Q: One lysine on a strand of the target faces two acidic residues of the binder at once. Which proteins are these?

A: The target is the bacterial toxin MazF, and the binder is a nanobody that meets it mostly through CDR3. All structures and binding effects here are computed estimates, untested by experiment.

Q: These are the sequences, numbered straight along each chain rather than by an antibody scheme.

Target: MTTYSFGDIVLIGFPHTSQSEMAKRPALVIYDSADNDLLLARITSQRYTSQSDYRIIDWQDAGLILESYIRLGKLATIEKKYVLRLLGRLQKQEQDKVLSILKDIVCGGH

Starting nanobody: QVQLVETGGGLVQAGGSLRLSCAASGRTISNFLMAWFRQAPGTEREFVALIYSGGSTNYADSVKGRFVISRDNDKNMAYLQMNSLKSEDTAIYYCGASNIDVFLRNGRNDEDNYWGQGTQVTVSS

Predicted starting complex, target first:
């Protein structure tokens, strides 16, 4: 069983009934439940500036060729079998900033 | 499954203009992220411009205000209008398309991201 860590960036593939194309999306691993599921946050190169979005600073070390964003308001639980490959990993400093935002999402607004 | 072909490159004097075209075939690109990158000899491939499926754009600082990316989804085309060209704009220009909403460093040049063969732009002083 493959184990992922917080900060891993993975490519997720979903079979899609429309078949115009397989839906594939990059995502940040938030949590590996150790029961065959991952909690993930969506990644995109589309600019987003909300308080729940994080701009990746060291995107080259994350496995990307240009600036990208983590959408921490777009969480999903996905079975590990849908992971197509590991793309990269956030640096520790950026992981800490992501954790701060996640804490605010869960605990913010009192 | 998508083929990209760049055209419109060539030799141009500094201060001149060129318009690059990127023709896509195999599938419609209307939902794709489209981008232009460039590479000069002895350098790494450099981001130039991108356009999202919804039409919003982003540019590298070195070309902002001089280059305009656009798309025509009905013709399955993307374009790069290059104005006020400088000698440092000399490079091979590559059209890229992504159906996964990012461009991968060292990713496979097929299912995740598609790249053309490039077109040479040479700016003489």
């Amino acid at each position: 069983m493959t184990t992922y860590s917080f900060g891993d960036i993975v490519l997720i593939g979903f079979p899609h009934t429309s078949q115009s194309e397989m839906a594939k999306r990059p995502a940040l691993v938030i949590y590996d439940s150790a029961d065959n599921d991952l909690l993930l946050a969506r990644i995109t190169s589309q600019r987003y500036t909300s308080q729940s979005d994080y701009r990746i600073i060291d995107w080259q070390d994350a496995g990307l060729i240009l600036e990208s964003y983590i959408r921490l308001g777009k969480l999903a639980t996905i079975e590990k079998k849908y992971v197509l490959r590991l793309l990269g990993r956030l640096q520790k400093q950026e992981q800490d900033k992501v954790l701060s935002i996640l804490k605010d999402i869960v605990c913010g607004g009192h | 499954q998508v083929q990209l072909v760049e055209t419109g490159g060539g030799l141009v004097q500094a201060g001149g203009s060129l318009r690059l075209s990127c023709a896509a075939s195999g599938r419609t690109i209307s939902n794709f992220l489209m981008a232009w990158f460039r590479q000069a000899p002895g350098t790494e491939r450099e981001f130039v411009a991108l356009i999202y499926s919804g039409g919003s754009t982003n540019y590298a600082d070195s070309v902002k205000g001089r280059f305009v990316i656009s798309r025509d989804n009905d013709k399955n085309m993307a374009y790069l209008q290059m104005n006020s060209l400088k000698s440092e704009d000399t490079a091979i220009y590559y059209c890229g398309a992504s159906n996964i909403d990012v461009f991968l460093r060292n990713g496979r040049n097929d299912e995740d991201n598609y790249w053309g063969q490039g077109t040479q732009v040479t700016v003489s002083s």

Each variant is compared with the parent, the best design so far, and all mutations are in the binder. Take V102S with D112Y, both in CDR3. Val102 rests on the target's Pro26, Thr44 and Leu64, while Asp112 forms salt bridges with its Lys24 and Arg85. I claim variant and parent bind about equally. True or false?

A: False; the variant is predicted to bind far worse, with no reliable placement on the target. Losing a nonpolar contact or losing the charge pairing could each explain it.

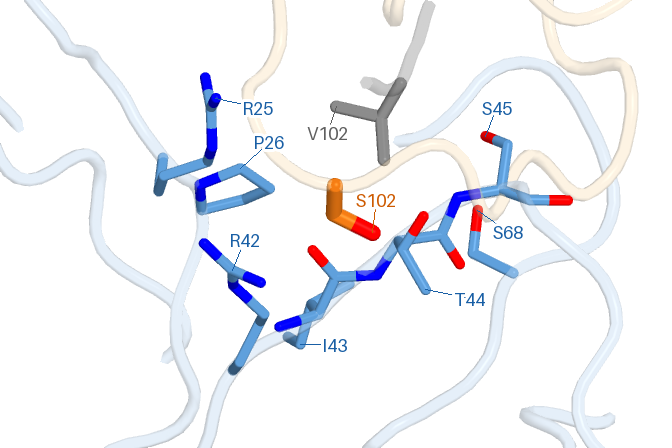
V102S overlaid on the parent's pose near target Pro26 and Thr44, with the old side chain gray, the new one orange and target residues blue. Here and below, any dashes link polar atoms that lie close in one sampled model; some don't hold up in repeat predictions, and the text doesn't count them.

Q: Arg105 in CDR3 lies against the target's Gly63, Leu64 and Ile65, with a backbone hydrogen bond to Gly63. Does R105F make the association less stable?

A: Yes, the modelled association is less stable, and its geometry is uncertain. A rigid ring may fit poorly along this target loop.

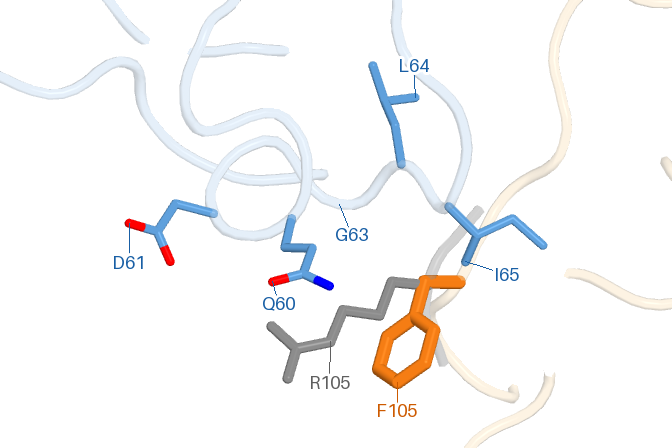
R105F beside target Gln60, Gly63, Leu64 and Ile65.

Q: Leu33 in CDR1 only grazes the target's Ser45, and Asp112 pairs with Lys24 and Arg85. Can L33E with D112F be regarded as beneficial?

A: No, the pair is predicted to be very detrimental, leaving no dependable pose. Removing the acid at 112 is again a suspect, though the new charge at 33 could also be responsible.

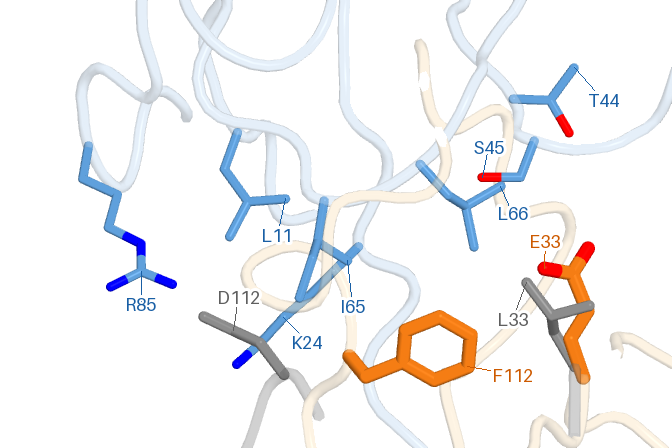
D112F and L33E overlaid on the parent's pose, with target Lys24, Ser45 and Arg85.

Q: In CDR3, Leu104 contacts the target's Leu87, and Arg108 sits near the like-charged Arg85. Would L104Y with R108H strengthen the grip?

A: No, the predicted grip weakens, and the pose is unclear. Histidine should ease the repulsion, so tyrosine may be too bulky for the leucine's place, but the two effects cannot be separated.

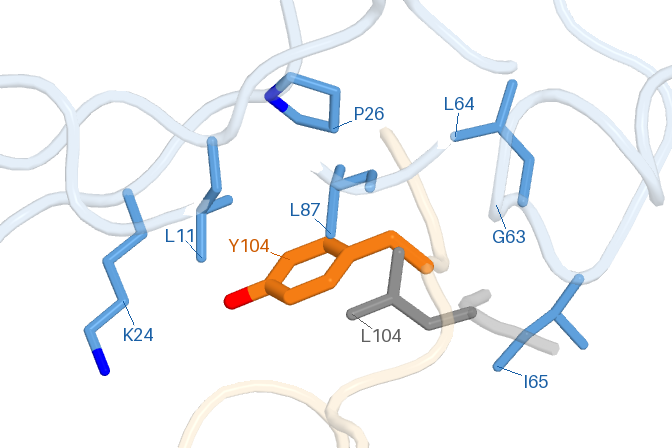
L104Y among target Leu11, Pro26, Leu64 and Leu87.

Q: D112E lengthens the acid that bridges the target's Lys24 and Arg85. In your opinion, does it push affinity up or down?

A: Up, by prediction, and this variant becomes the parent. Glu112 keeps both salt bridges and also packs against Lys24 and Leu11, while the binder's Ile100 leaves Leu11. The extra methylene probably adds nonpolar contact while keeping the charge within reach of both partners.

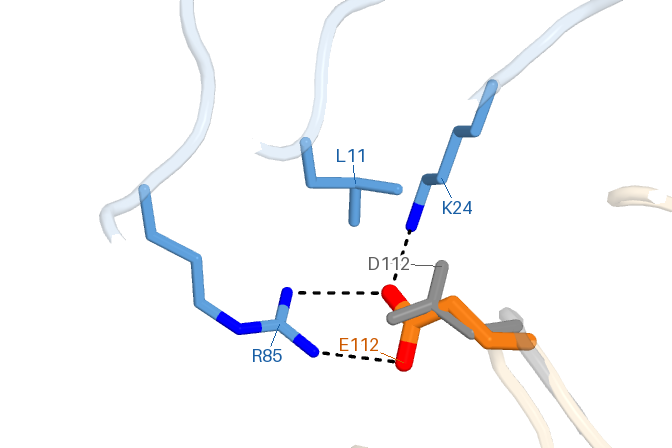
D112E with target Leu11, Lys24 and Arg85.

Q: Arg27 in CDR1 pairs with the target's Glu21 in the starting model but has no steady contact in this parent. If we make R27K, do we lose affinity?

A: No, predicted affinity is about the same, and the parent stays. Lys27 forms a salt bridge with Glu21, and the binder's Arg105 gains a hydrogen bond to the backbone of Gln60. A peripheral bridge that comes and goes may be worth little.

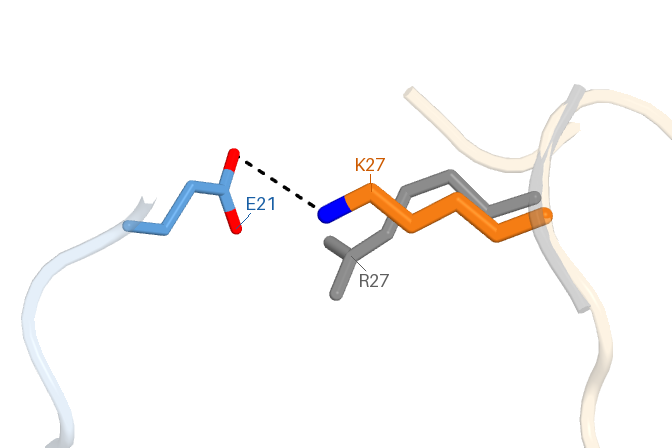
R27K with target Glu21.

Q: Ile100 in CDR3 leans on the target's Lys24. My claim is that the I100W variant and the parent bind about equally. True or false?

A: False; its computed binding is far worse, and it finds no convincing position. The large indole probably lacks room beside Lys24.

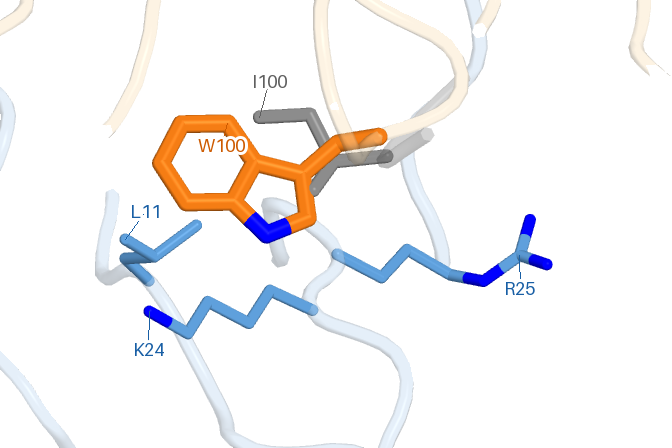
I100W near target Leu11, Lys24 and Arg25.

Q: Asp101 in CDR3 forms a salt bridge with the target's Arg42, touches Thr44 and hydrogen-bonds to Ser45 through its backbone. Does D101E make the association less stable?

A: No, predicted stability is about the same, so Asp101 stays. Glutamate keeps the Arg42 bridge and the backbone pairing with Ser45, adds a bridge to Arg25 and hydrogen-bonds to Thr44. Either acid seems to suit this basic patch, and the longer one's flexibility may offset its extra contacts.

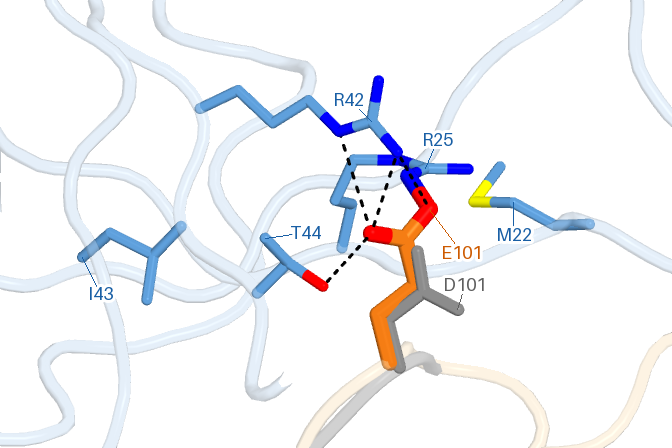
D101E with target Arg25, Arg42 and Thr44.

Q: Tyr52 in CDR2 lies on the target's Ser45 and Gln46 and hydrogen-bonds to their backbone. Arg105 now touches Gln60, Gly63 and Ile65. Can Y52G with R105I be regarded as beneficial?

A: Yes, the predicted benefit is large, and both mutations enter the parent. Ile105 keeps those contacts and the backbone bond to Gly63, and adds Leu64. Gly52 hardly reaches Gln46, but the binder's Asp101 now hydrogen-bonds to that residue, and the Asn99 backbone to Arg25. Glu112 loses touch with Leu11. Isoleucine may suit the nonpolar loop, and removing the ring may let CDR3 settle, but neither change can claim the gain alone.

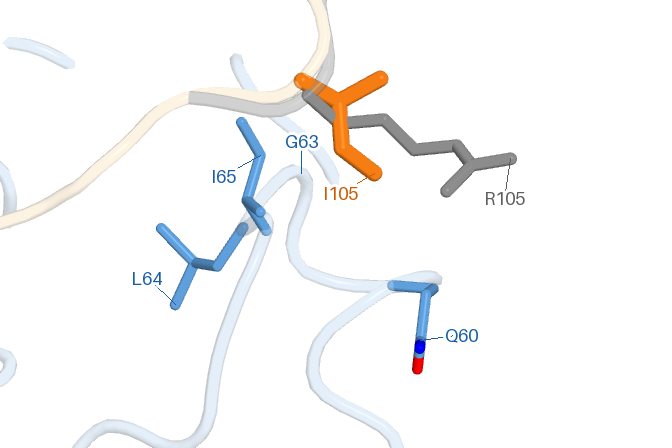
R105I against target Gln60, Gly63, Leu64 and Ile65.

Q: Asn31 in CDR1 has no lasting contact with the target. Would N31S strengthen the grip?

A: No, modelled binding stays roughly where it is, and the parent is kept. Serine makes no steady contact either, so the position seems to lie outside the working interface.

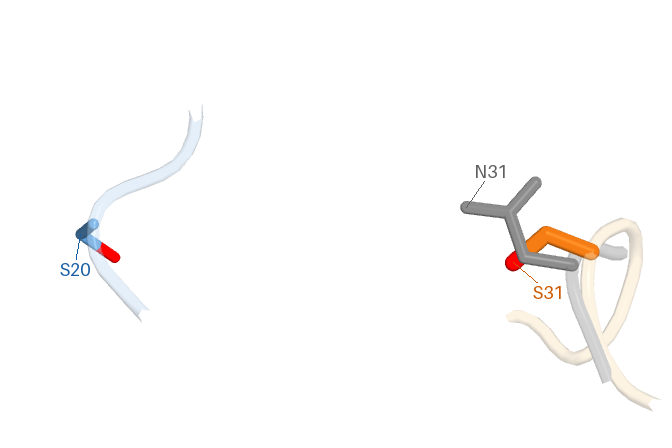
N31S with target Ser20.

Q: Glu111 in CDR3 forms a salt bridge with the target's Lys24. Which way do you think E111R pushes affinity?

A: Down, in the prediction. Arg111 only brushes Lys24, so the bridge is gone. Glu112 regains Leu11 and the binder's Arg108 no longer sits near Lys24, but these shifts apparently cannot make up for turning an attraction into a repulsion.

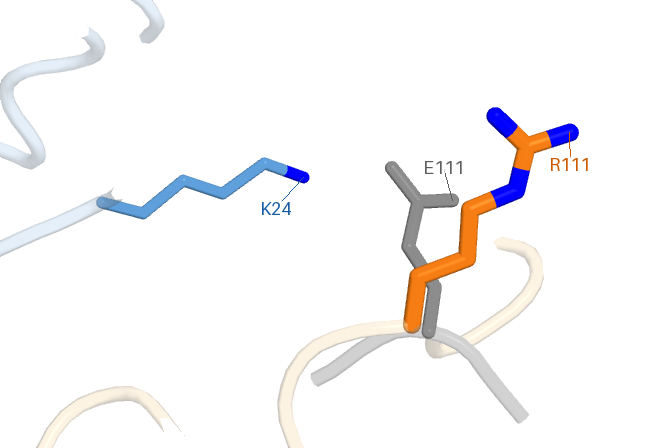
E111R with target Lys24.

Q: Leu104 still rests on the target's Leu87. If we make L104N, do we lose affinity?

A: Yes, predicted affinity falls sharply. Asn104 makes only glancing contact with Leu87 and its surroundings. Glu111 loses its bridge to Lys24 and Glu112 its packing there, although Ile100 regains Leu11. Leucine probably serves as a nonpolar anchor that positions the rest of CDR3, a job for which a polar amide is ill suited.

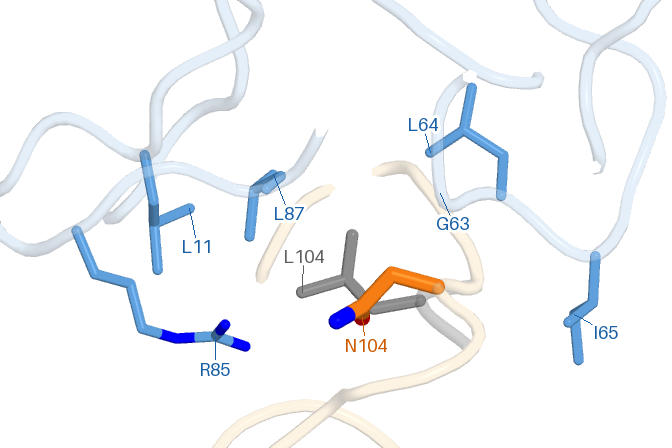
L104N with target Leu64, Ile65, Arg85 and Leu87.

Q: Phe103 in CDR3 packs against the target's Ile65 and pairs with its backbone, while Glu112 bridges Lys24 and Arg85. I claim the variant with F103A and E112N binds about as well as the parent. True or false?

A: False; it is predicted to bind far worse, with no trustworthy pose. It gives up both an aromatic surface and a charge, and either loss could be decisive.

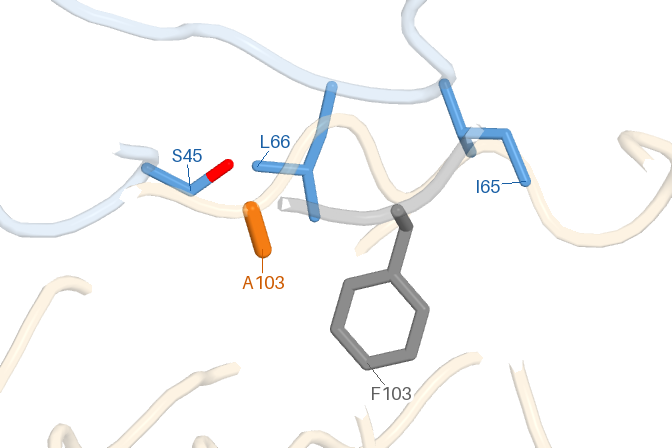
F103A overlaid on the parent's pose, with target Ser45, Ile65 and Leu66.

Q: Asp101 engages the target's Arg42, Thr44, Ser45 and Gln46, and Ile105 covers Gln60 and Gly63 through Ile65. Does D101G with I105R make the association less stable?

A: Yes, it is computed to be less stable. Gly101 retains only the backbone bond to Ser45. Arg105 keeps Gly63 and Ile65 but misses Gln60 and Leu64, while Phe103 picks up Leu66. Both mutated positions shed contacts, so both may contribute.

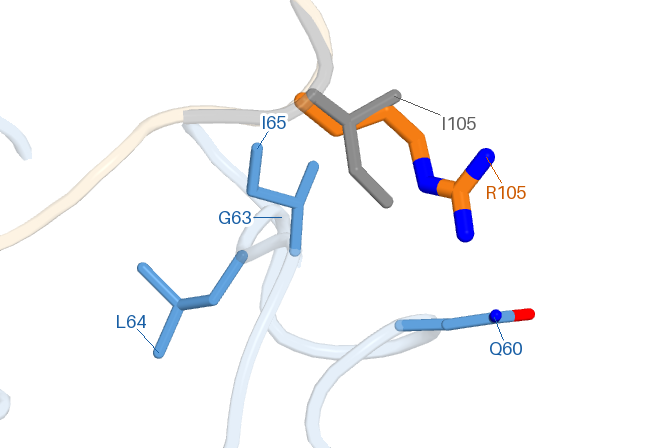
I105R with target Gln60, Gly63, Leu64 and Ile65.

Q: Can D101T alone be regarded as beneficial, replacing the acid that pairs with the target's Arg42 and hydrogen-bonds to Thr44 and Gln46?

A: No, it is predicted to be detrimental. Thr101 touches Arg25 and Thr44, hydrogen-bonds to the Ile43 backbone and keeps the Ser45 pairing. However, the salt bridge and the bonds to Thr44 and Gln46 disappear, as does Glu112's packing on Lys24. Since glutamate is tolerated here, the negative charge is probably what matters.

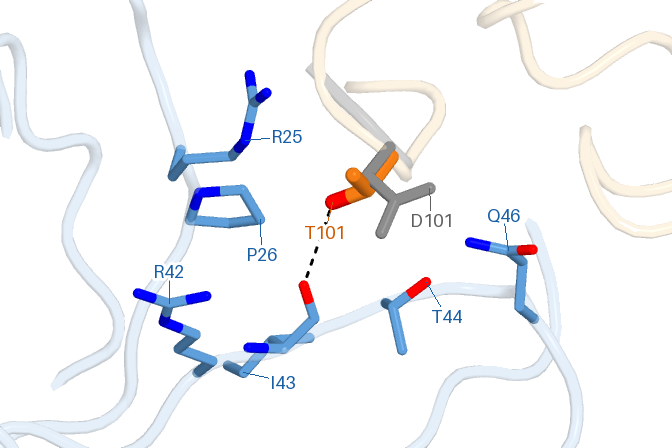
D101T with target Arg25, Arg42, Ile43, Thr44 and Gln46.

Q: Gly52 scarcely meets the target's Gln46. Would G52F strengthen the grip?

A: No, it weakens the modelled grip. Phe52 packs against Ser45 and Gln46, and a few contacts appear elsewhere, but Asp101 loses its hydrogen bonds to Thr44 and Gln46, and Asn99 its bond to Arg25. The Asn99 and Gln46 bonds are also absent with Tyr52, suggesting that a ring here keeps CDR3 from its preferred seat.

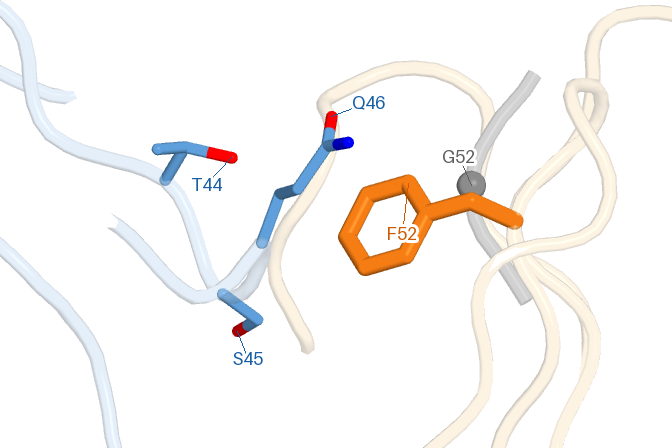
G52F with target Thr44, Ser45 and Gln46.

Q: Which design is best overall?

A: The one carrying Y52G, R105I and D112E. It is predicted to bind far better than the start, with moderate confidence in the modelled interface.

Final nanobody: QVQLVETGGGLVQAGGSLRLSCAASGRTISNFLMAWFRQAPGTEREFVALIGSGGSTNYADSVKGRFVISRDNDKNMAYLQMNSLKSEDTAIYYCGASNIDVFLINGRNDEENYWGQGTQVTVSS

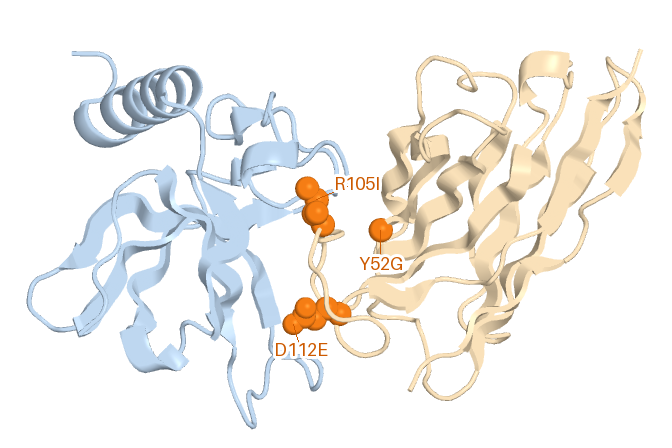
The final complex, with the target pale blue, the binder pale orange and side chains that differ from the start as orange spheres.

Q: What does this target want from a binder?

A: The predictions favor a CDR3 with acids on either side of a nonpolar stretch. Position 101 needs an acid for the target's Arg42, Glu111 meets Lys24, and glutamate is preferred to aspartate at 112 for Lys24 and Arg85. Aliphatic side chains suit position 100 against Lys24 and position 104 against Leu87.

The binder's Val102, Phe103 and Ile105 cover the target surface around Leu64 and Ile65, though evidence for each comes from paired mutations. Backbone bonds to Ser45, Gly63 and Ile65 hold the loop, and framework residues Phe37, Phe47 and Trp115 shield the target's Ile65 and Leu66.

The models favor keeping position 52 small, and they argue against rings at 100 or 105, a polar residue at 104, a positive charge at 111 and removal of the acids. Conservative CDR1 changes at 27 and 31 make little predicted difference.